Student: The target is a Trm112 family protein from unclassified Gammaproteobacteria.

Target sequence: MSIENSFLEYICCPITKQPLDFVSKELLSKINHSINKSKISRKDGRSIDYSLTNALITKDKTIIYPVYDDFPILIEDYAILMEQIK

Starting minibinder: MEREEKEMKIGDYKLRKIYEIDDDEPWATFSVEDPDEERVLKLYAFFAGLKNKKRLSPVRKSPSGRYIVSVKAKVDEEEKEKLLEILKKFLEK

The two are predicted to dock like this:
């Protein structure tokens, strides 16, 4: 098991303060299919035009943050609302 | 006021931690200075999600052309050392 996941206990969702965990491979596939099929927007309104290699999700599974090159992007403007994912 | 400062060099970057007790609460400031702007922006984005953070400074450029990001957060003694270790691993990537 990778020690790199140890940072999860020191972060939270900057919007809701909820705990974060990595998305499953199955959920990541669903998110990426939705990105390819429809116009998915960040919280700041900008479109997402590339697939995610990894992501974090809130405990209530409503908000997603991308992980880029093993770095979580925990900025409110980059948040992705799960309601967009079909 | 109790204060501890620690600076480390890993490759071309510096990681500085300042631990202090202010108003009977433990605070730590983590400061990274690095020539690689992309790495500093990624650290900024990670710091934006730290629990109990008080201040996250915008990324800035030093006179020498290196990039700097700092975050101040409330952490106890055990948490400060564990978080420092996590940051070292991020910086070693």
């Amino acid at each position: 098991m990778s020690i790199e996941n140890s940072f999860l206990e020191y972060i939270c969702c900057p919007i809701t303060k909820q705990p974060l965990d990595f998305v499953s491979k199955e959920l990541l596939s669903k998110i990426n299919h939705s990105i390819n099929k429809s116009k998915i927007s960040r919280k700041d309104g900008r479109s997402i035009d590339y697939s995610l290699t990894n992501a974090l999700i809130t405990k209530d599974k409503t908000i997603i943050y991308p992980v880029y090159d093993d770095f979580p992007i925990l900025i409110e403007d980059y948040a992705i609302l799960m309601e967009q994912i079909k | 006021m109790e204060r501890e400062e620690k600076e480390m060099k890993i490759g071309d970057y510096k990681l500085r931690k300042i631990y202090e007790i202010d108003d009977d609460e433990p605070w730590a400031t983590f400061s990274v200075e690095d020539p690689d702007e992309e790495r500093v922006l990624k650290l900024y984005a990670f710091f934006a999600g730290l629990k109990n953070k008080k201040r996250l400074s915008p990324v800035r450029k030093s006179p020498s052309g290196r990039y700097i990001v700092s975050v101040k957060a409330k952490v106890d003694e055990e948490e400060k050392e564990k978080l420092l270790e996590i940051l070292k691993k991020f910086l070693e990537k």

All structures and changes in binding discussed here come from computation, not measurement.

The first trial is F90K. What happens?

Tutor: Predicted affinity increases. Phe90, in the binder's second helix, rests against the target's Phe7 and Phe71. Lysine keeps those contacts and adds a hydrogen bond to the backbone of the target's Asp70. Its long hydrocarbon stem probably suits the rings, while its positive tip suits the acidic loop beside them. The binder's Phe46 also gains a backbone hydrogen bond with the target's Pro72, though binder Lys89 loses touch with target Ile3. This design becomes the baseline.

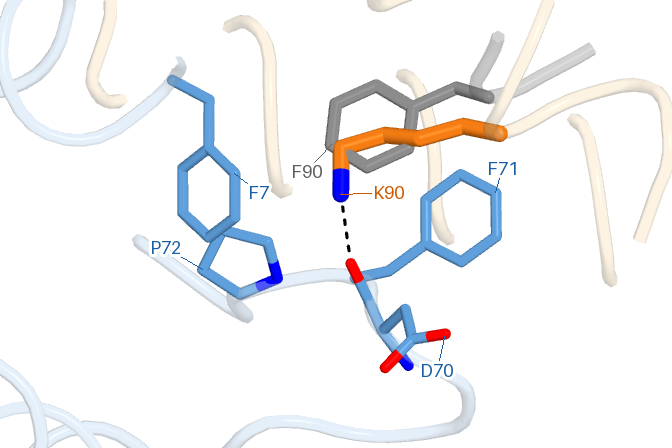
F90K, with the old side chain in gray, the new one in orange, and target residues Phe7, Asp70, Phe71 and Pro72 in blue. Dashes in these pictures mark polar contacts in a single prediction; the text follows the consensus of the predictions, so the two can differ.

Student: What does G49W do?

Tutor: It gives a far poorer predicted binder, with no reliable placement on the target. Gly49, in the binder's first helix, forms a backbone hydrogen bond with the target's Cys12. Glycine lets two main chains approach closely, and there is probably no room for tryptophan's double ring. The baseline stays.

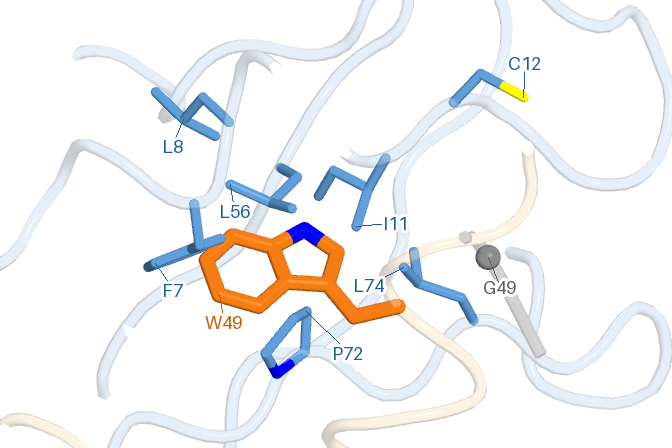
G49W laid onto the earlier design's pose, with target residues including Phe7, Ile11, Cys12 and Leu74.

Student: How does K90Q compare with the baseline?

Tutor: It is inferior by the score, so lysine stays. Glutamine still touches the target's Phe71, but loses Phe7 and the hydrogen bond to Asp70. The backbone bond between binder Phe46 and target Pro72 also goes, while binder Lys51 gains contact with target Glu9. A shorter, neutral side chain seems less able to serve both the rings and the acidic loop.

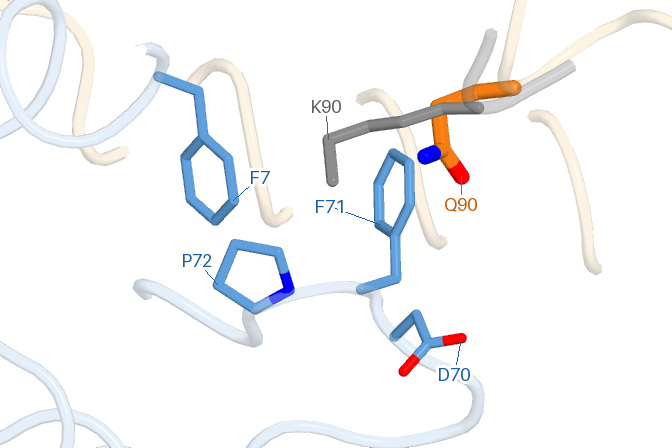
K90Q beside the target's Phe7, Asp70, Phe71 and Pro72.

Student: And K42P, in the first helix?

Tutor: Predicted affinity is about the same. The binder's Lys42 forms a salt bridge with the target's Asp69 and leans on Phe71. Proline keeps only the ring contact, and binder Phe46 loses its backbone bond. However, binder Lys90 gains a salt bridge with target Asp70, which may compensate. The substitution is not kept.

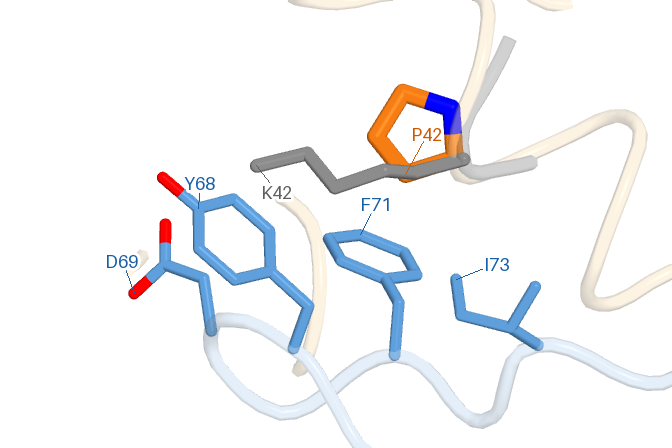
K42P near the target's Tyr68, Asp69, Phe71 and Ile73.

Student: What about K90W?

Tutor: Predicted affinity decreases. Tryptophan lies against the target's Phe71 and Pro72, but gives up Phe7 and the hydrogen bond to Asp70. Binder Leu43 also loses contact with target Phe71, and binder Phe46 loses its backbone bond. The bulky ring may disturb its neighbors, and it offers the acidic loop no charge. Lys90 remains.

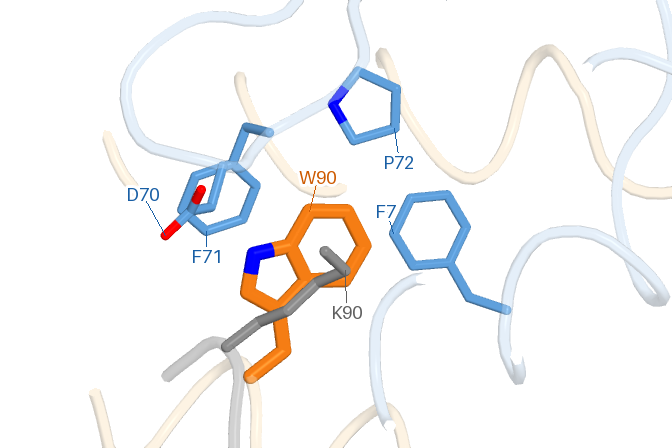
K90W with target residues Phe7, Asp70, Phe71 and Pro72.

Student: How does L50V fare?

Tutor: The score is essentially unchanged. Leu50, in the loop after the binder's first helix, rests on the target's Tyr10, whereas the shorter valine only grazes Tyr10 and Ile11. That suggests the full reach of leucine adds little here. The baseline keeps Leu50.

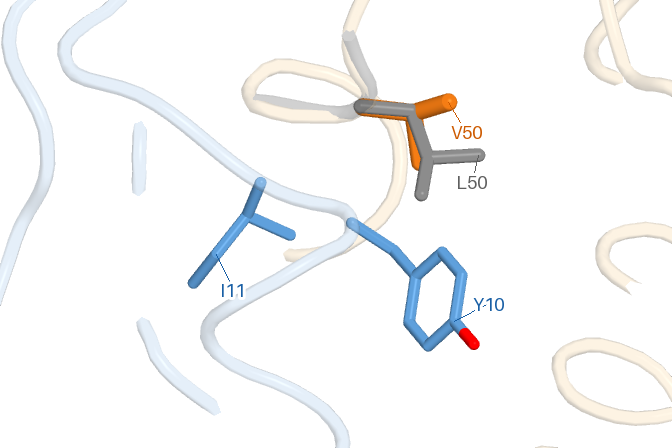
L50V next to the target's Tyr10 and Ile11.

Student: The next trial combines F46A + K51R + E79R + K93L. What is the result?

Tutor: Predicted affinity decreases sharply, and the model cannot settle on a bound arrangement. In the baseline, the binder's Phe46 nestles against the target's Phe7, Ile11 and Pro72. Binder Lys51 lies along target Tyr10, Ile11 and Cys12, hydrogen bonding to the backbones of Glu9 and Tyr10. Binder Glu79 touches target Tyr10, and binder Lys93 forms a salt bridge with target Asp70. Removing the Phe46 ring could leave a hydrophobic gap, but this trial cannot single out a cause. None of these substitutions is kept.

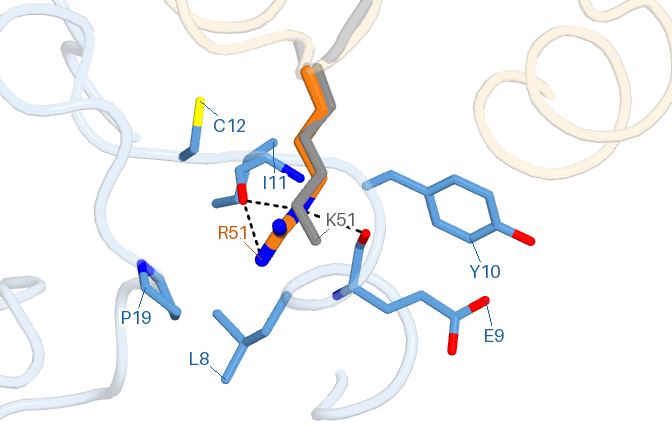
K51R, one of this trial's substitutions, with target residues including Glu9, Tyr10, Ile11 and Cys12.

Student: What about K42Y + L43Y + A48D + K90R?

Tutor: That design is far inferior by the score and has no dependable bound structure, so it is dropped. The binder's Lys42, Leu43 and Lys90 all meet the target's Phe71, where larger side chains could crowd each other. Tyrosine at 42 also cannot form the salt bridge with target Asp69. Binder Ala48 brushes the target's Pro14, Leu74 and Ile75, a nonpolar setting that may not suit aspartate. Any of these could contribute.

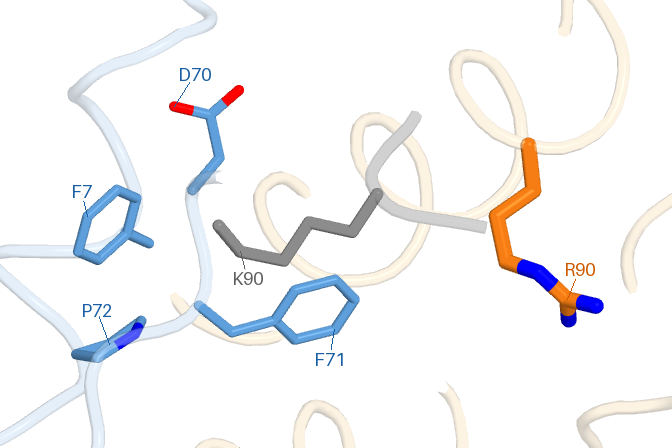
K90R laid onto the earlier design's pose, with the target's Phe7, Asp70, Phe71 and Pro72.

Student: And L43I alone?

Tutor: Predicted affinity holds roughly level, and the baseline stays. Isoleucine touches the target's Phe71 as leucine does, so either aliphatic shape appears acceptable in this part of the first helix. Binder Phe46 loses its backbone bond with target Pro72, which suggests that losing this bond need not be costly by itself.

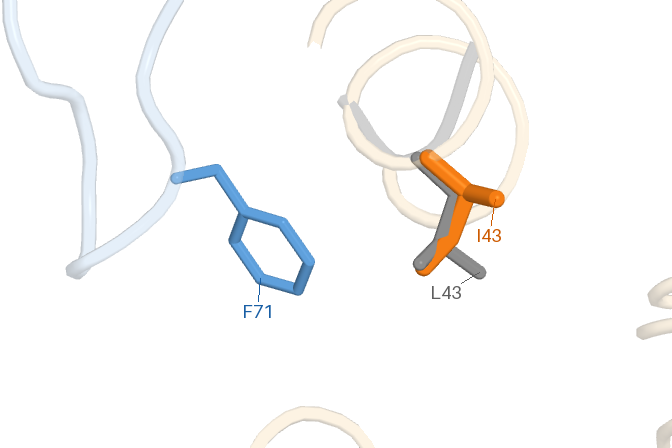
L43I beside the target's Phe71.

Student: What happens with K90Y?

Tutor: It is a much poorer predicted binder and is set aside. Tyrosine keeps the target's Phe71 but loses Phe7 and the hydrogen bond to Asp70. As with tryptophan, binder Leu43 parts from target Phe71 and binder Phe46 loses its backbone bond. The contacts do not explain why the penalty is larger here. Still, lysine outperforms phenylalanine, glutamine, tryptophan and tyrosine, which points to the value of a flexible, positive side chain.

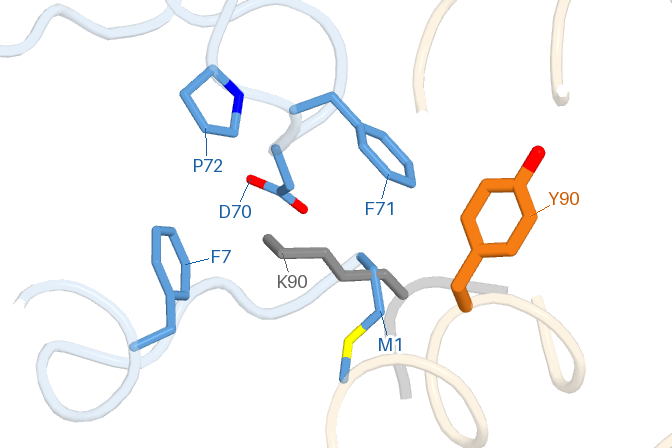
K90Y with target residues including Phe7, Asp70, Phe71 and Pro72.

Student: What does A45I do?

Tutor: Predicted affinity decreases greatly, and no convincing complex emerges. Ala45, in the binder's first helix, tucks against the target's Ile73 and Ile75 while its backbone hydrogen bonds with Leu74. Isoleucine matches those neighbors in chemistry, but its branched bulk probably prevents such a close approach. It is not kept.

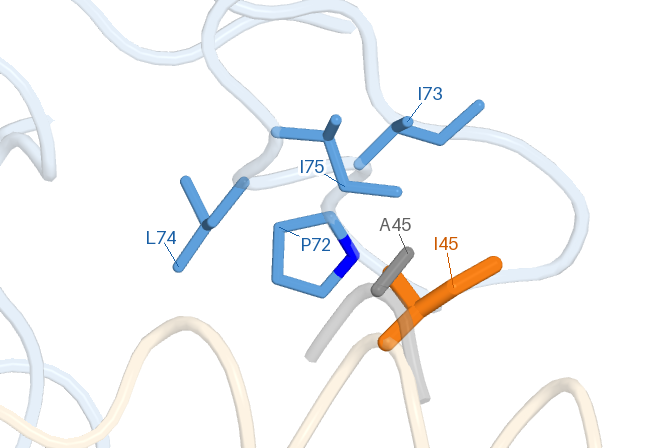
A45I beside the target's Pro72, Ile73, Leu74 and Ile75.

Student: And A45L?

Tutor: It too is far inferior by the score. Leucine retains alanine's contacts, including the backbone bond, and the binder's Glu38 and Lys42 gain contacts with the target's Tyr68. But binder Tyr44 leaves target Ile75, binder Lys82 leaves target Tyr10, and binder Phe46 loses its backbone bond. The binder seems to shift to accommodate the extra volume, so both results suggest limited room at 45. The baseline is unchanged.

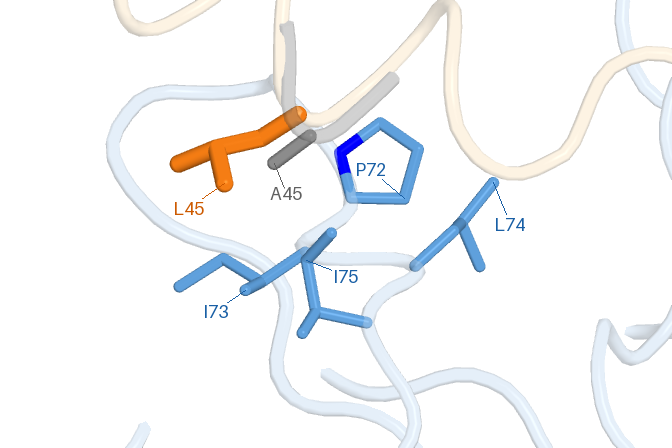
A45L with target residues Pro72, Ile73, Leu74 and Ile75.

Student: How about M1N?

Tutor: Predicted affinity shows no real change. Neither methionine nor asparagine at the binder's amino terminus makes lasting contact with the target, which fits that result. Met1 stays.

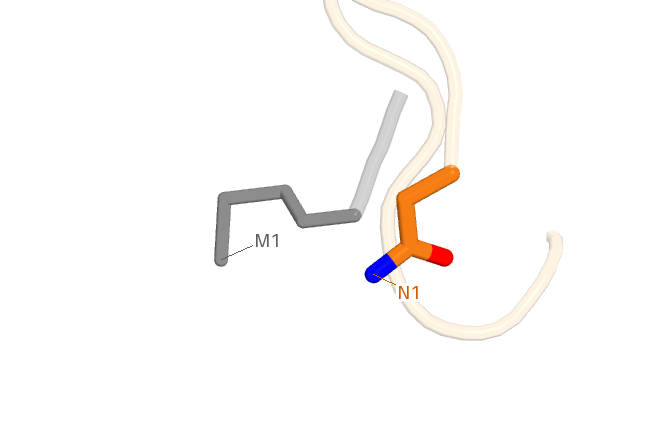
M1N, with no target residue near enough to be drawn.

Student: What does E79R do on its own?

Tutor: It is about as good a predicted binder as the baseline, and is not adopted. Arginine, like glutamate, lies against the target's Tyr10 from the second helix. Binder Lys82 loses Tyr10, while binder Lys89 regains target Ile3. Charge alone seems to matter little at 79, and this substitution by itself does not account for the earlier combination's large drop.

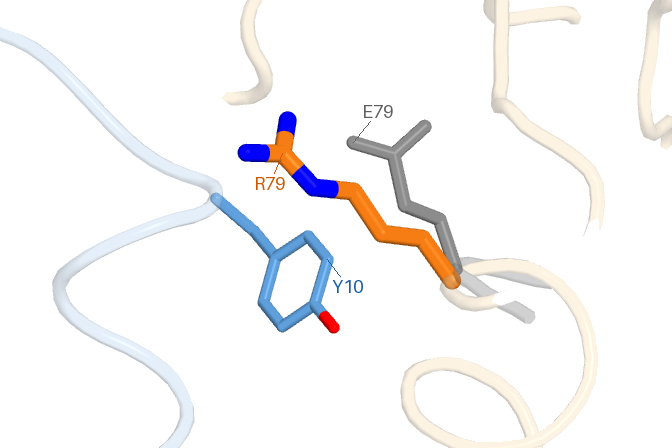
E79R next to the target's Tyr10.

Student: And E79Q + K82A + I86M + K89R, all in the second helix?

Tutor: Predicted affinity decreases, so none is carried forward. The binder's Gln79 and Ala82 still touch the target's Tyr10. However, binder Ile86 sits against target Ser6, Phe7 and Tyr10, and methionine holds none of them steadily. Binder Arg89 lacks lysine's faint contact with target Glu4, and binder Lys90 loses target Phe7. Losing isoleucine's compact hydrophobic fit is a plausible cause, though it is not isolated.

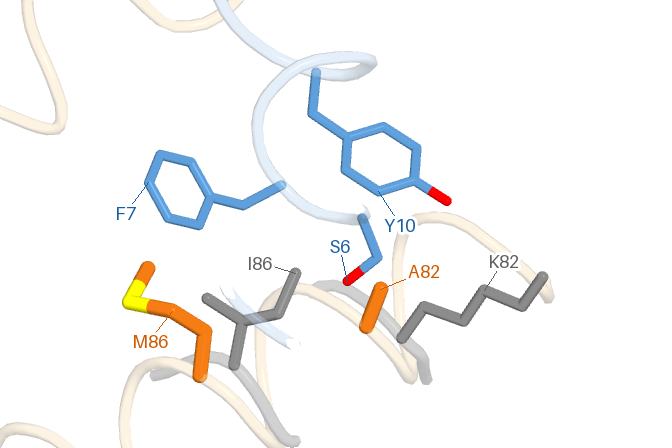
I86M and K82A near the target's Ser6, Phe7 and Tyr10.

Student: What is the outcome of E79D?

Tutor: It is superior by the score and becomes the baseline. Aspartate keeps the contact with the target's Tyr10 and adds a hydrogen bond to it. The shorter chain probably positions its carboxylate better, offering something neither glutamate nor arginine achieves. That apparently outweighs both the nearby negative charge of target Glu9 and the loss of binder Lys82's contact with Tyr10.

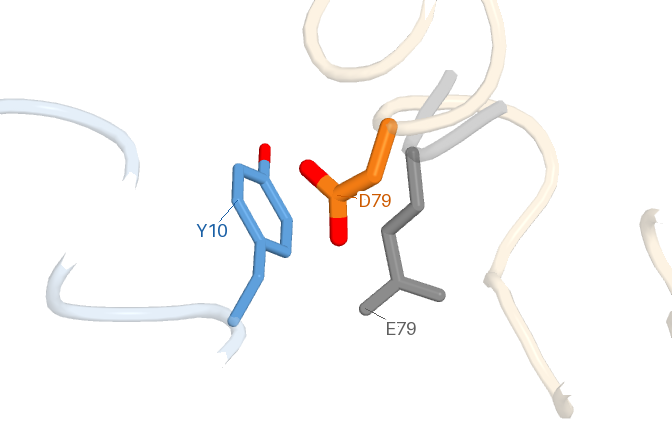
E79D beside the target's Tyr10.

Student: What about E2S + D12G + L43V + A45G?

Tutor: This is a better predicted binder, and all four substitutions are kept. Binder positions 2 and 12 have no steady target contact before or after. Binder Val43 still touches target Phe71. Binder Gly45 gives up alanine's contacts with target Ile73 and Ile75 but preserves the backbone bond with Leu74. Meanwhile, binder Lys42 settles against target Asp69 and Ile73, and binder Leu91 reaches target Phe71. Smaller side chains may let the binder sit closer, consistent with the penalties for bulk at 45, but no single substitution can take the credit.

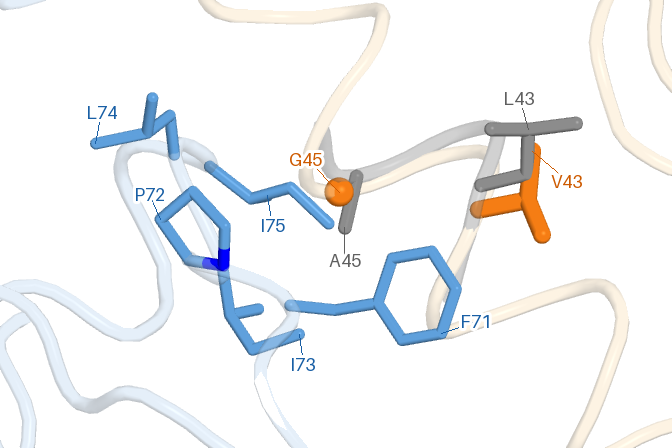
A45G and L43V with the target's Phe71, Pro72, Ile73, Leu74 and Ile75.

Student: Which design is best overall?

Tutor: That one, carrying E2S + D12G + L43V + A45G + E79D + F90K. Its predicted affinity is far higher than the starting design's, and its interface is modelled with confidence.

Final sequence: MSREEKEMKIGGYKLRKIYEIDDDEPWATFSVEDPDEERVLKVYGFFAGLKNKKRLSPVRKSPSGRYIVSVKAKVDEEDKEKLLEILKKKLEK

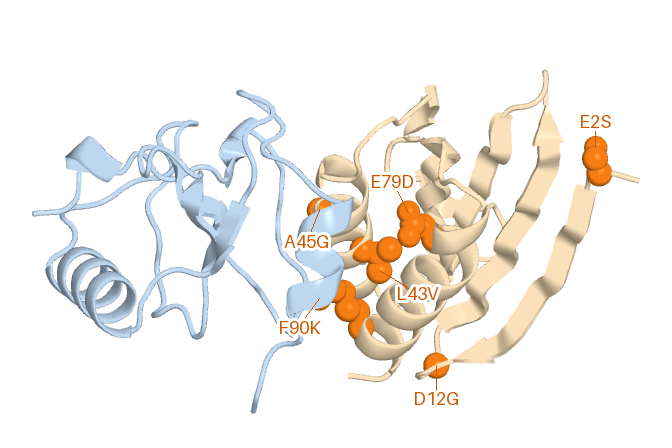
The whole final complex, with the target in pale blue, the binder in pale orange and side chains that differ from the start as orange spheres.

Student: So what does this target want from a binder?

Tutor: The predictions favor very small residues where the main chains meet: glycine at binder position 49, opposite target Cys12, and glycine or alanine at 45, opposite target Leu74.

Around these, they favor hydrophobic contact, with binder Phe46 against target Ile11 and Pro72, a modest aliphatic residue at 43 against target Phe71, and binder Leu83 and Ile86 against target Tyr10. Binder Lys51 also bonds to the target's backbone there. The case for 46, 51, 83 and 86 rests mainly on contacts, since none is changed alone.

The clearest gains from single substitutions are lysine at 90, bridging the target's Phe7, Phe71 and Asp70, and aspartate at 79, hydrogen bonding to target Tyr10. The binder's Lys42 and Lys93 also pair with the target's Asp69 and Asp70, though the salt bridge from 42 appears dispensable. The predictions argue against bulk at 45 and 49, and against trading Lys90 for glutamine or an aromatic ring.